User: The target is an FHA domain-containing protein from an unclassified Variovorax, possibly just one domain of it.

Target sequence: MKRSLIQLDHGLSKLTILPSNNVVIGRDSVCDVVVYDERVSRQHVRIAMSRYTSGILDLSSRNGLYVNGFKVKAGQLRHLDVIRIGNTRFRFFETAPVGPDSALALMQST

Starting nanobody, numbered sequentially like the target: QVQLVETGGGLVQPGGSLRLSCTASGFSLIFIDVTWYRQAPGKQRELVAVISYDRGRTNYTDSVRGRFTISRDNTKNMVYLQMNSLKPEDTAVYYCNVFFLESWGQGTQVTVSS

Backbone model:
Amino acid sequence: MKRSLIQLDHGLSKLTILPSNNVVIGRDSVCDVVVYDERVSRQHVRIAMSRYTSGILDLSSRNGLYVNGFKVKAGQLRHLDVIRIGNTRFRFFETAPVGPDSALALMQST
Amino acid sequence: QVQLVETGGGLVQPGGSLRLSCTASGFSLIFIDVTWYRQAPGKQRELVAVISYDRGRTNYTDSVRGRFTISRDNTKNMVYLQMNSLKPEDTAVYYCNVFFLESWGQGTQVTVSS
Repeated sequence: MKRSLIQLDHGLSKLTILPSNNVVIGRDSVCDVVVYDERVSRQHVRIAMSRYTSGILDLSSRNGLYVNGFKVKAGQLRHLDVIRIGNTRFRFFETAPVGPDSALALMQST
Repeated sequence: QVQLVETGGGLVQPGGSLRLSCTASGFSLIFIDVTWYRQAPGKQRELVAVISYDRGRTNYTDSVRGRFTISRDNTKNMVYLQMNSLKPEDTAVYYCNVFFLESWGQGTQVTVSS
């Protein structure tokens, strides 16, 4: 039932467990996930999550939102999708992927 | 402003057919799963059908499986619900929705009566 992000392109992999159904990502220190990237808006995107689905919405950011390389205003998020805002990329994980190799279990084993 | 608008409802006899339309404005449906719900008087809103954005995979609640078909046309920014073999139990207001919309549209009334 938990979802998480791993920021790509860092020397250290950081797993961020998303703490609620509604998470704002941006440069501002008040965001739920704070990104140190001058090309990221103060409040850039929102990830909203329910029991069955996850999605992401661009909060009228300056530089836009990209999911798996496509620029979008909004889109569904699936296990292993890549989110890009500014020069920062995240991989999205869900706790209950199909089969024995759940994304959370794989992340915990590494 | 982002919104979804439902159209195509009406009065139909048992065994008849209707096609509902869901039109998105202010955003593209190309990467978004869309769900049809329905609400009969005095009942909770229930899931009817879902279509995924990738490869158009579909699923249905058991009571409509084999009778209803959800489809999408990304060039028109629309999703459809083809309803065949309609029954009085299908009488409801039908809504389409995506997970990030926090409000419901007006819906479209479907009434199946003899």

All structures and outcomes here are computed, and none has been checked by experiment.

What does F31Y do in the nanobody's CDR1?

Advisor: It is computed to be unfavorable. F31 packs against target F70 and V72, and its backbone hydrogen bonds to that of target Q76. With tyrosine, no reliable binding pose emerges. The added hydroxyl may be hard to accommodate against this nonpolar patch. The starting sequence remains the working design.

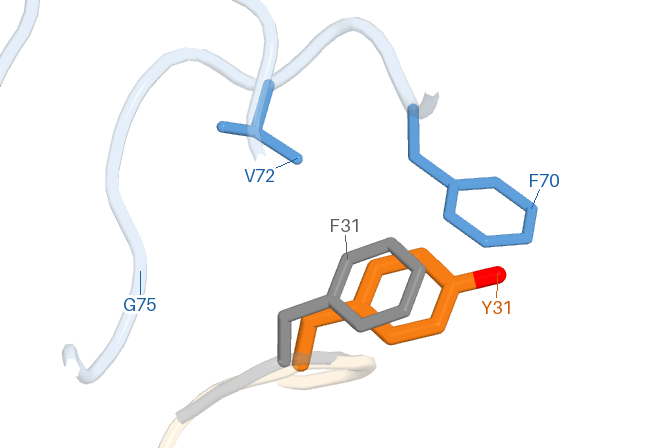
F31Y is overlaid on the earlier pose near F70, V72 and G75, with the old side chain gray, the new one orange and target residues blue. Each close-up shows one of several predicted models, with close polar atoms joined by dashes; a bond that most other predictions lack is treated as absent in the text.

User: What about Y53S in CDR2?

Advisor: This change is expected to reduce affinity. The binder's Y53 lies against target Q76 and R78, and the serine mutant cannot be placed with confidence. Serine is probably too short to cover those long side chains as a ring does.

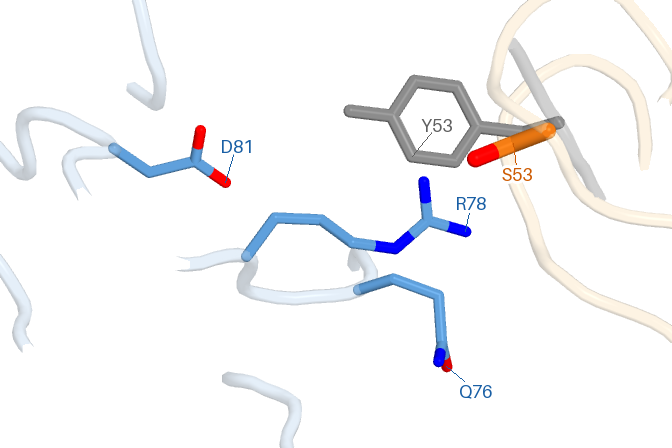
Y53S is overlaid on the earlier pose beside target Q76, R78 and D81.

User: And D54N/F100H?

Advisor: The pair is computed to be unfavorable. Binder D54 in CDR2 forms a salt bridge with target R78, while F100 in CDR3 packs on target A74. Asparagine removes the charge and histidine makes the ring more polar. Either could explain why the mutant has no dependable pose.

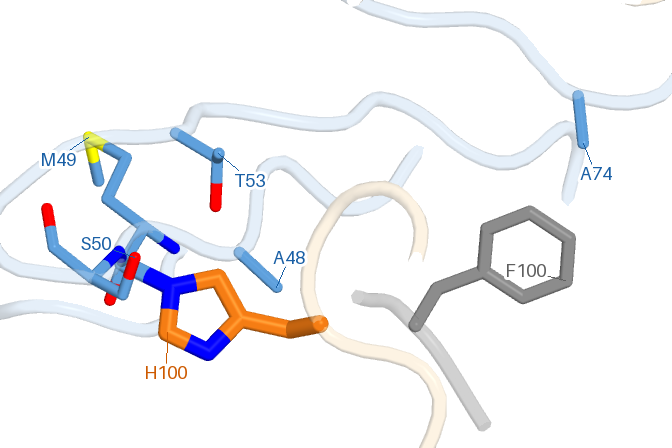
F100H is shown with target A48, M49, S50, T53 and A74.

User: How does F31Y/F100L fare?

Advisor: Reduced affinity is expected, and the binding position is uncertain. The changes alter the rings that meet target F70 and V72 at one site and A74 at the other. F31Y is already unfavorable alone, so this says little about leucine, except that it does not rescue the mutant.

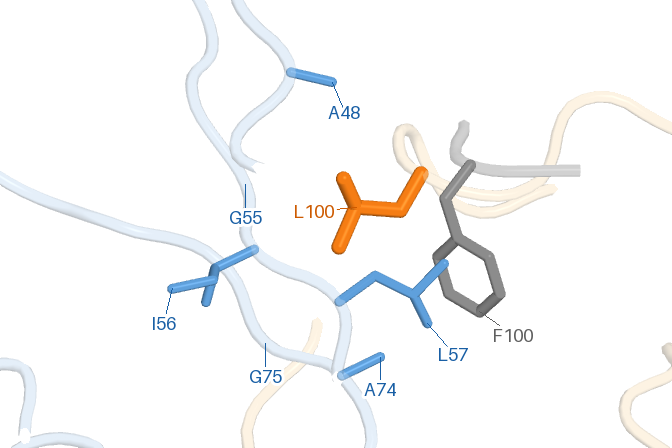
F100L is shown among target A48, G55, I56, L57, A74 and G75.

User: What happens with F31Y/D54Q?

Advisor: This mutant is also computed to be unfavorable, with no settled pose. Glutamine could hydrogen bond to target R78 but cannot replace the aspartate's salt bridge. With tyrosine also present at the F70 and V72 patch, the cost of losing that charge cannot be separated out.

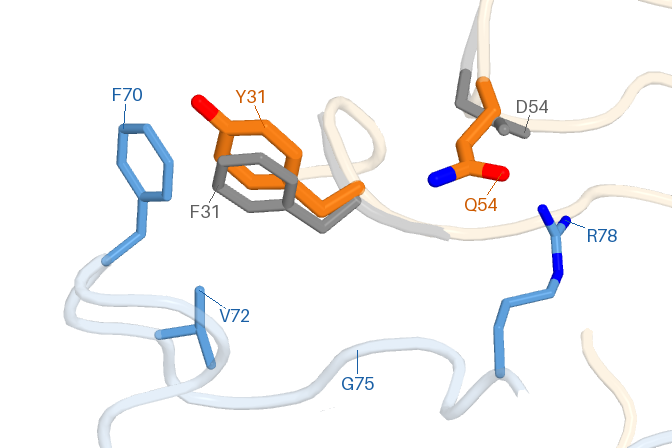
F31Y/D54Q is overlaid on the earlier pose with target F70, V72, G75 and R78.

User: What about I32N/F99L?

Advisor: Together they are expected to reduce affinity. I32 in CDR1 rests on target A74 and G75, and F99 in CDR3 covers target A48, T53, S54 and G55. The mutant yields no trustworthy pose. A polar amide may suit the first surface poorly, or leucine may cover too little of the second.

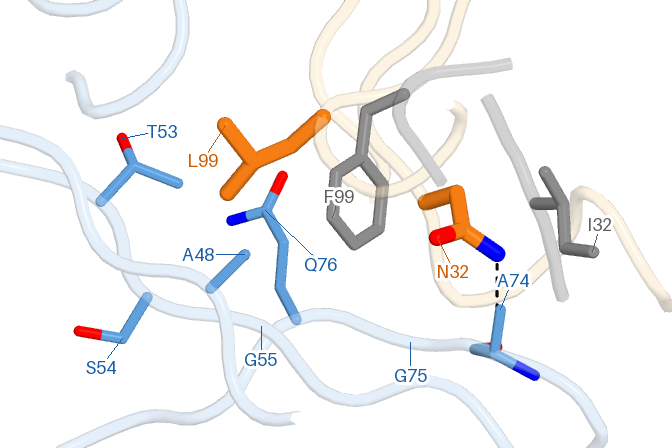
I32N/F99L is shown with target A48, T53, S54, G55, A74, G75 and Q76.

User: And I32V?

Advisor: It is expected to enhance affinity greatly. Valine keeps the packing on target A74 and G75, and the neighboring binder D33 gains a hydrogen bond to target S102. Alanine and glycine allow a close approach, so a side chain shorter by one carbon may let the loop sit better, though the contacts only partly explain so large a gain. This mutant becomes the working design.

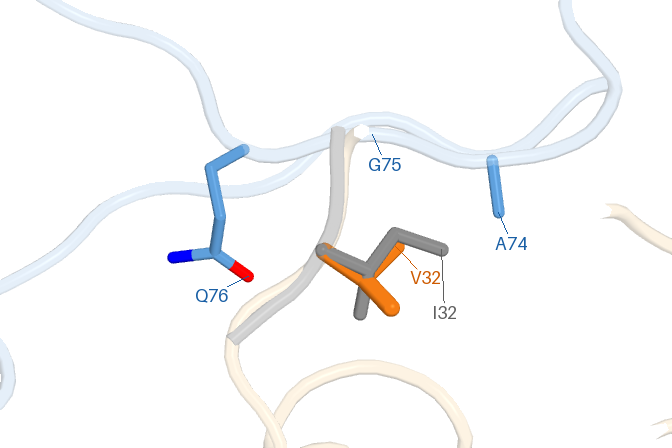
I32V is shown beside target A74, G75 and Q76.

User: What does T35W/F99L do on that background?

Advisor: It is computed to be strongly unfavorable. Binder T35 in CDR1 only grazes target L106, whereas tryptophan packs on target T53. In the working design, F99 lies on target A48, M49, S50 and T53, and leucine trades M49 for S54.

Binder F100 gains target L57 but loses G55, V32 loses target G75, and the hydrogen bond from D33 to target S102 disappears. The bulky tryptophan may be shifting the loops, but leucine could share the blame.

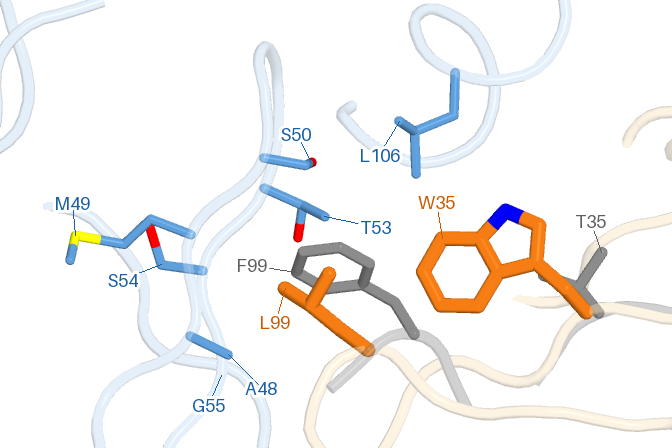
T35W/F99L is shown with target A48, M49, S50, T53, S54, G55 and L106.

User: How about V32Q/D54W?

Advisor: A large reduction in affinity is expected, and no convincing pose is found. Glutamine puts a longer, polar side chain where valine meets target A74 and G75. Tryptophan replaces the charged partner of target R78 with a large neutral ring. Both are plausible causes.

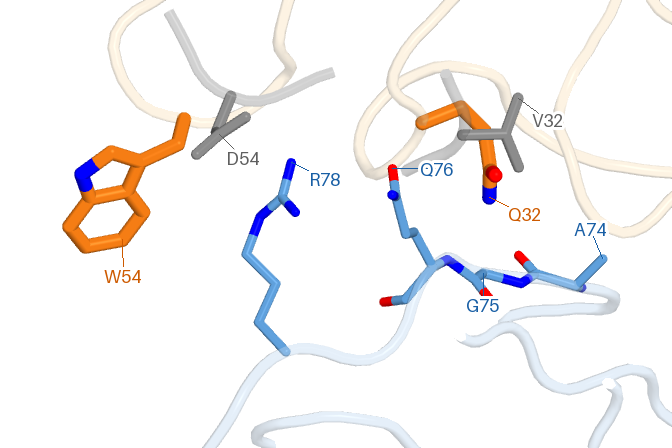
V32Q/D54W is shown with target A74, G75, Q76 and R78.

User: What is the result of Y53R/F100Y?

Advisor: The combination is computed to be highly unfavorable, leaving the pose unresolved. Binder Y53 packs on target Q76 and R78, so arginine would bring like charges together. In the working design, F100 nestles among target G55, I56, A74, G75 and Q76, with a backbone hydrogen bond to target R46. That enclosed site may lack room for a hydroxyl, although neither change is isolated here.

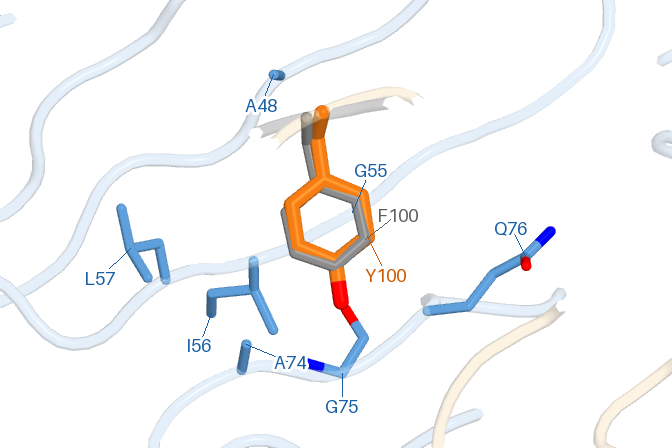
F100Y is shown among target A48, G55, I56, L57, A74, G75 and Q76.

User: And F31Y/R57N?

Advisor: This pair is expected to reduce affinity sharply. Binder R57 in CDR2 packs against target D101 and forms a salt bridge with it, which the short, neutral asparagine cannot do. Tyrosine again replaces the ring on target F70 and V72. As in the other F31Y mutants, no reliable pose emerges, so the share due to R57N is unclear.

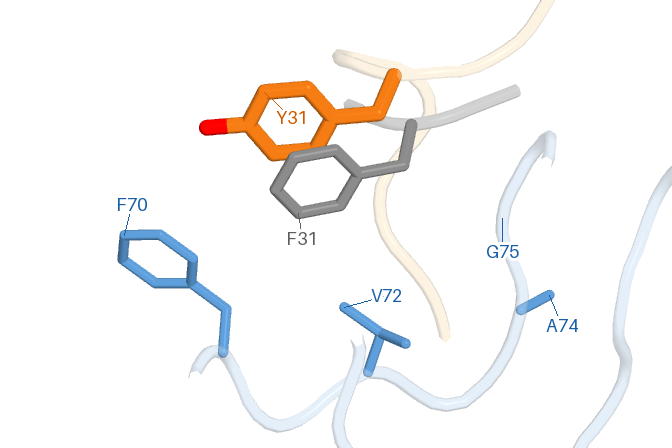
F31Y is shown beside target F70, V72, A74 and G75.

User: What does R57E do alone?

Advisor: The charge reversal is computed to be unfavorable. Arginine pairs with target D101, while glutamate makes no lasting contact with the target, as might be expected of one acid facing another. Binder D33 also loses its hydrogen bond to target S102, and binder V50 loses target A103, suggesting that this whole stretch of the target is held more loosely.

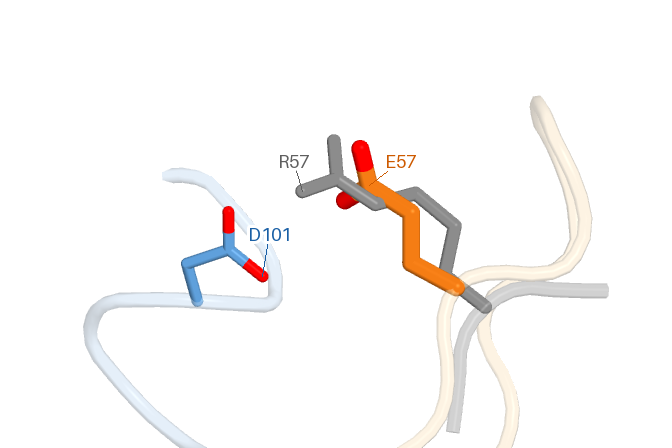
R57E is shown with target D101.

User: What about F31P?

Advisor: Affinity is expected to fall steeply, and the mutant cannot be confidently positioned. Proline removes the aromatic ring that packs on target F70 and V72. It also constrains the backbone and has no amide hydrogen, which could disrupt the backbone pairing with target Q76.

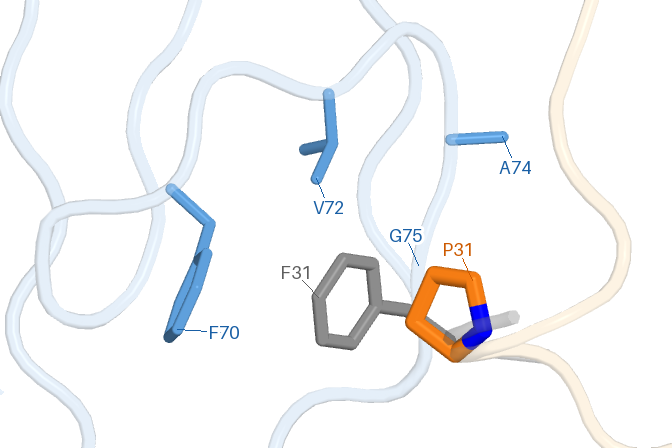
F31P is overlaid on the earlier pose near target F70, V72, A74 and G75.

User: How does F99Y fare?

Advisor: It is computed to be unfavorable. Tyrosine keeps the packing on target A48, M49, S50 and T53 and adds hydrogen bonds to the backbone of M49 and S50. Elsewhere, however, binder V32 loses target G75, D33 loses its bond to target S102, and binder R57 stops packing on target D101. Satisfying the hydroxyl may pull the nanobody out of position, costing more than the new bonds return.

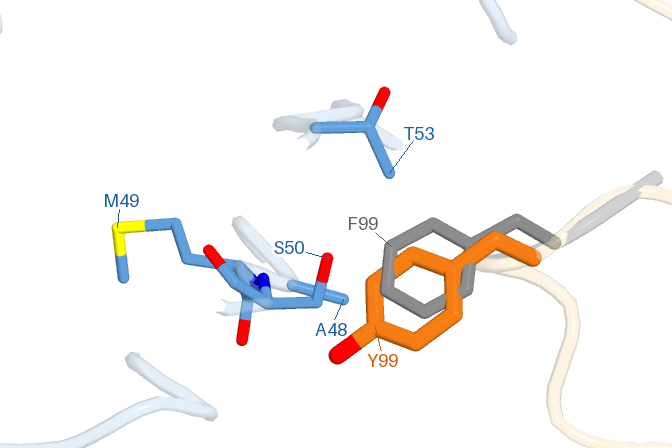
F99Y is shown with target A48, M49, S50 and T53.

User: And Y53F/N59K, both in CDR2?

Advisor: These changes are expected to reduce affinity. Phenylalanine still packs on target Q76 and R78, but lacks tyrosine's capacity to hydrogen bond. Binder N59 touches target L104 and M107, while lysine moves along that helical stretch to M107 and Q108. Binder R57 also loses its packing on target D101, perhaps because the nearby lysine disturbs it. The contacts do not settle which change matters more.

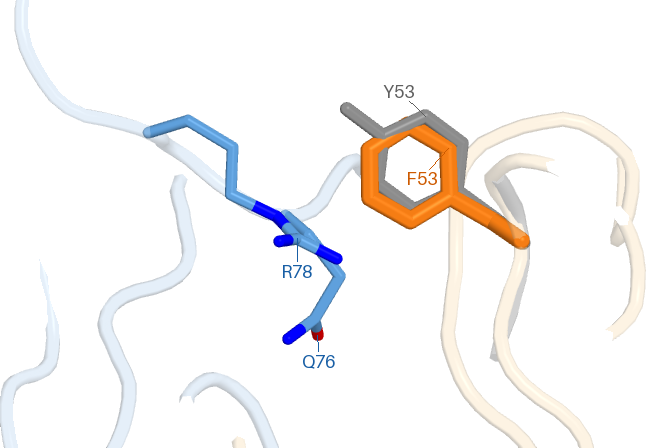
Y53F is shown beside target Q76 and R78.

User: What happens with F27W/D33N in CDR1?

Advisor: The pair is computed to be favorable and is carried into the working design. Tryptophan keeps the packing of F27 on target K73 and A74, with a broader ring. Asparagine still packs on target Q76 but gives up the aspartate's hydrogen bonds to Q76 and S102 and its salt bridge with R78. Binder V2 gains target L57, while binder L47, V50 and F99 lose target L106, A103 and M49, respectively.

With so many losses, the contacts do not readily explain the gain. The larger ring may help, or a neutral residue may be easier to bury while binder D54 still pairs with R78.

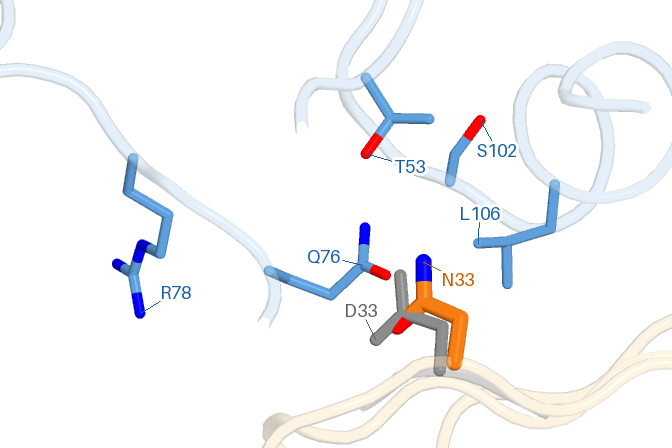
D33N is shown with target T53, Q76, R78, S102 and L106.

User: What about T35P/V98T?

Advisor: This mutant is expected to enhance affinity and becomes the working design. Binder T35, by now just brushing target T110, gives way to a proline that packs on it. At binder position 98 in CDR3, valine and threonine both make only slight contact with target Q76.

Binder F99 gains target M49 and S50, and F100 gains target Q76 while losing I56. V32 leaves target A74 and G75. The changes seem to reseat the loops, though neither can be credited alone.

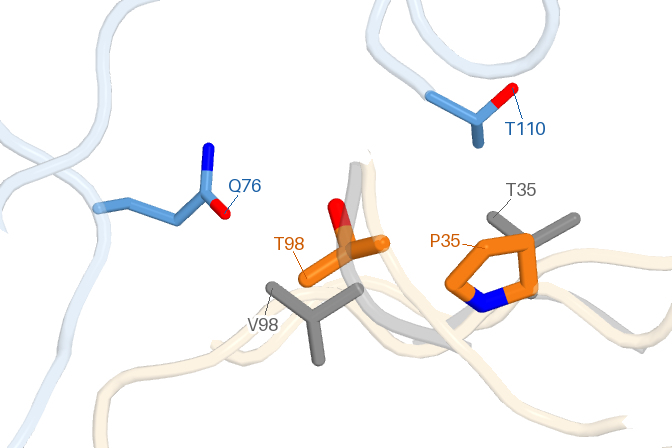
T35P/V98T is shown with target Q76 and T110.

User: And F99W?

Advisor: It is computed to be unfavorable. F99 now packs on target A48, M49, S50, S54 and T110, and tryptophan keeps only A48, M49 and S50. Binder Y37 loses its hydrogen bond to target T110, and F100 loses target A74. The larger ring probably fits less well and displaces its neighbors, so phenylalanine stays.

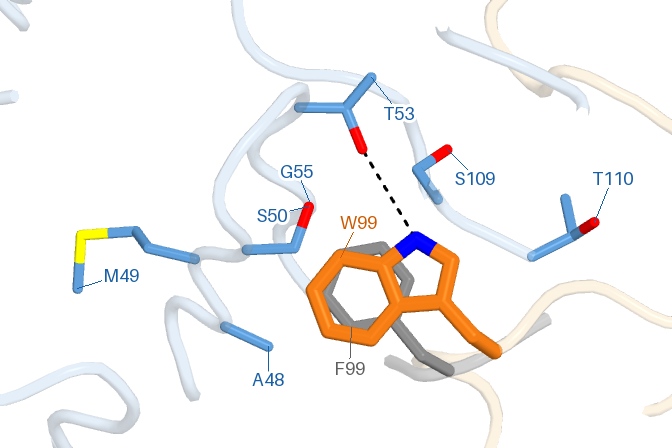
F99W is shown with target A48, M49, S50, T53, G55, S109 and T110.

User: Which design comes out best overall?

Advisor: It is the one carrying F27W/I32V/D33N/T35P/V98T. It is expected to have much higher affinity than the start, although its predicted interface is only moderately confident.

Final sequence: QVQLVETGGGLVQPGGSLRLSCTASGWSLIFVNVPWYRQAPGKQRELVAVISYDRGRTNYTDSVRGRFTISRDNTKNMVYLQMNSLKPEDTAVYYCNTFFLESWGQGTQVTVSS

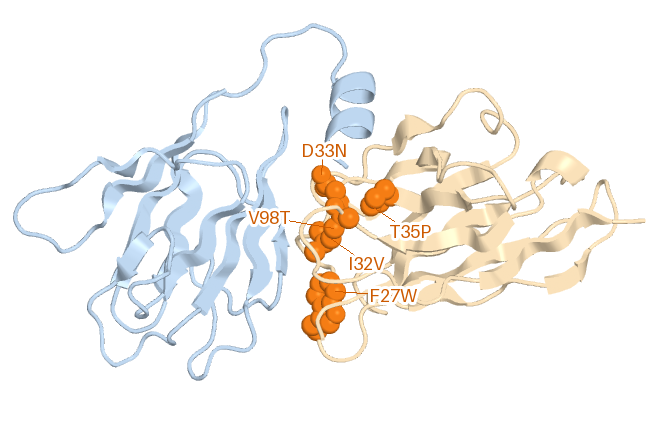
The whole final complex is shown with the target pale blue, the binder pale orange and the side chains that differ from the start as orange spheres.

User: What does this target want from a binder?

Advisor: The predictions favor aromatic rings of well-matched size. Binder F31 covers target F70 and V72 and pairs its backbone with Q76. F99 lies on target A48, M49, S50, S54 and T110, and F100 on target G55, A74, G75 and Q76. Tyrosine or proline at 31 and tyrosine or tryptophan at 99 are each disfavored. Phenylalanine also looks safest at 100, though its replacements appear only alongside other changes.

Around target Q76 and R78, the predictions favor a ring at binder position 53 over serine, and the final Y53 also hydrogen bonds to R78. Binder D54 keeps its salt bridge to R78, though its value is never isolated. On the target's helical end, binder Y37, L47, V50, S52 and N59 add contacts across A103, L106, M107 and T110. An acid at binder position 57 is best avoided, even though the final design no longer shows the bridge to target D101.

The compact valine at binder position 32 gives the clearest predicted gain, while W27 with N33 and P35 with T98 are supported only as pairs. Extra bulk or an extra hydrogen bond is not favored when it costs contacts elsewhere in the interface.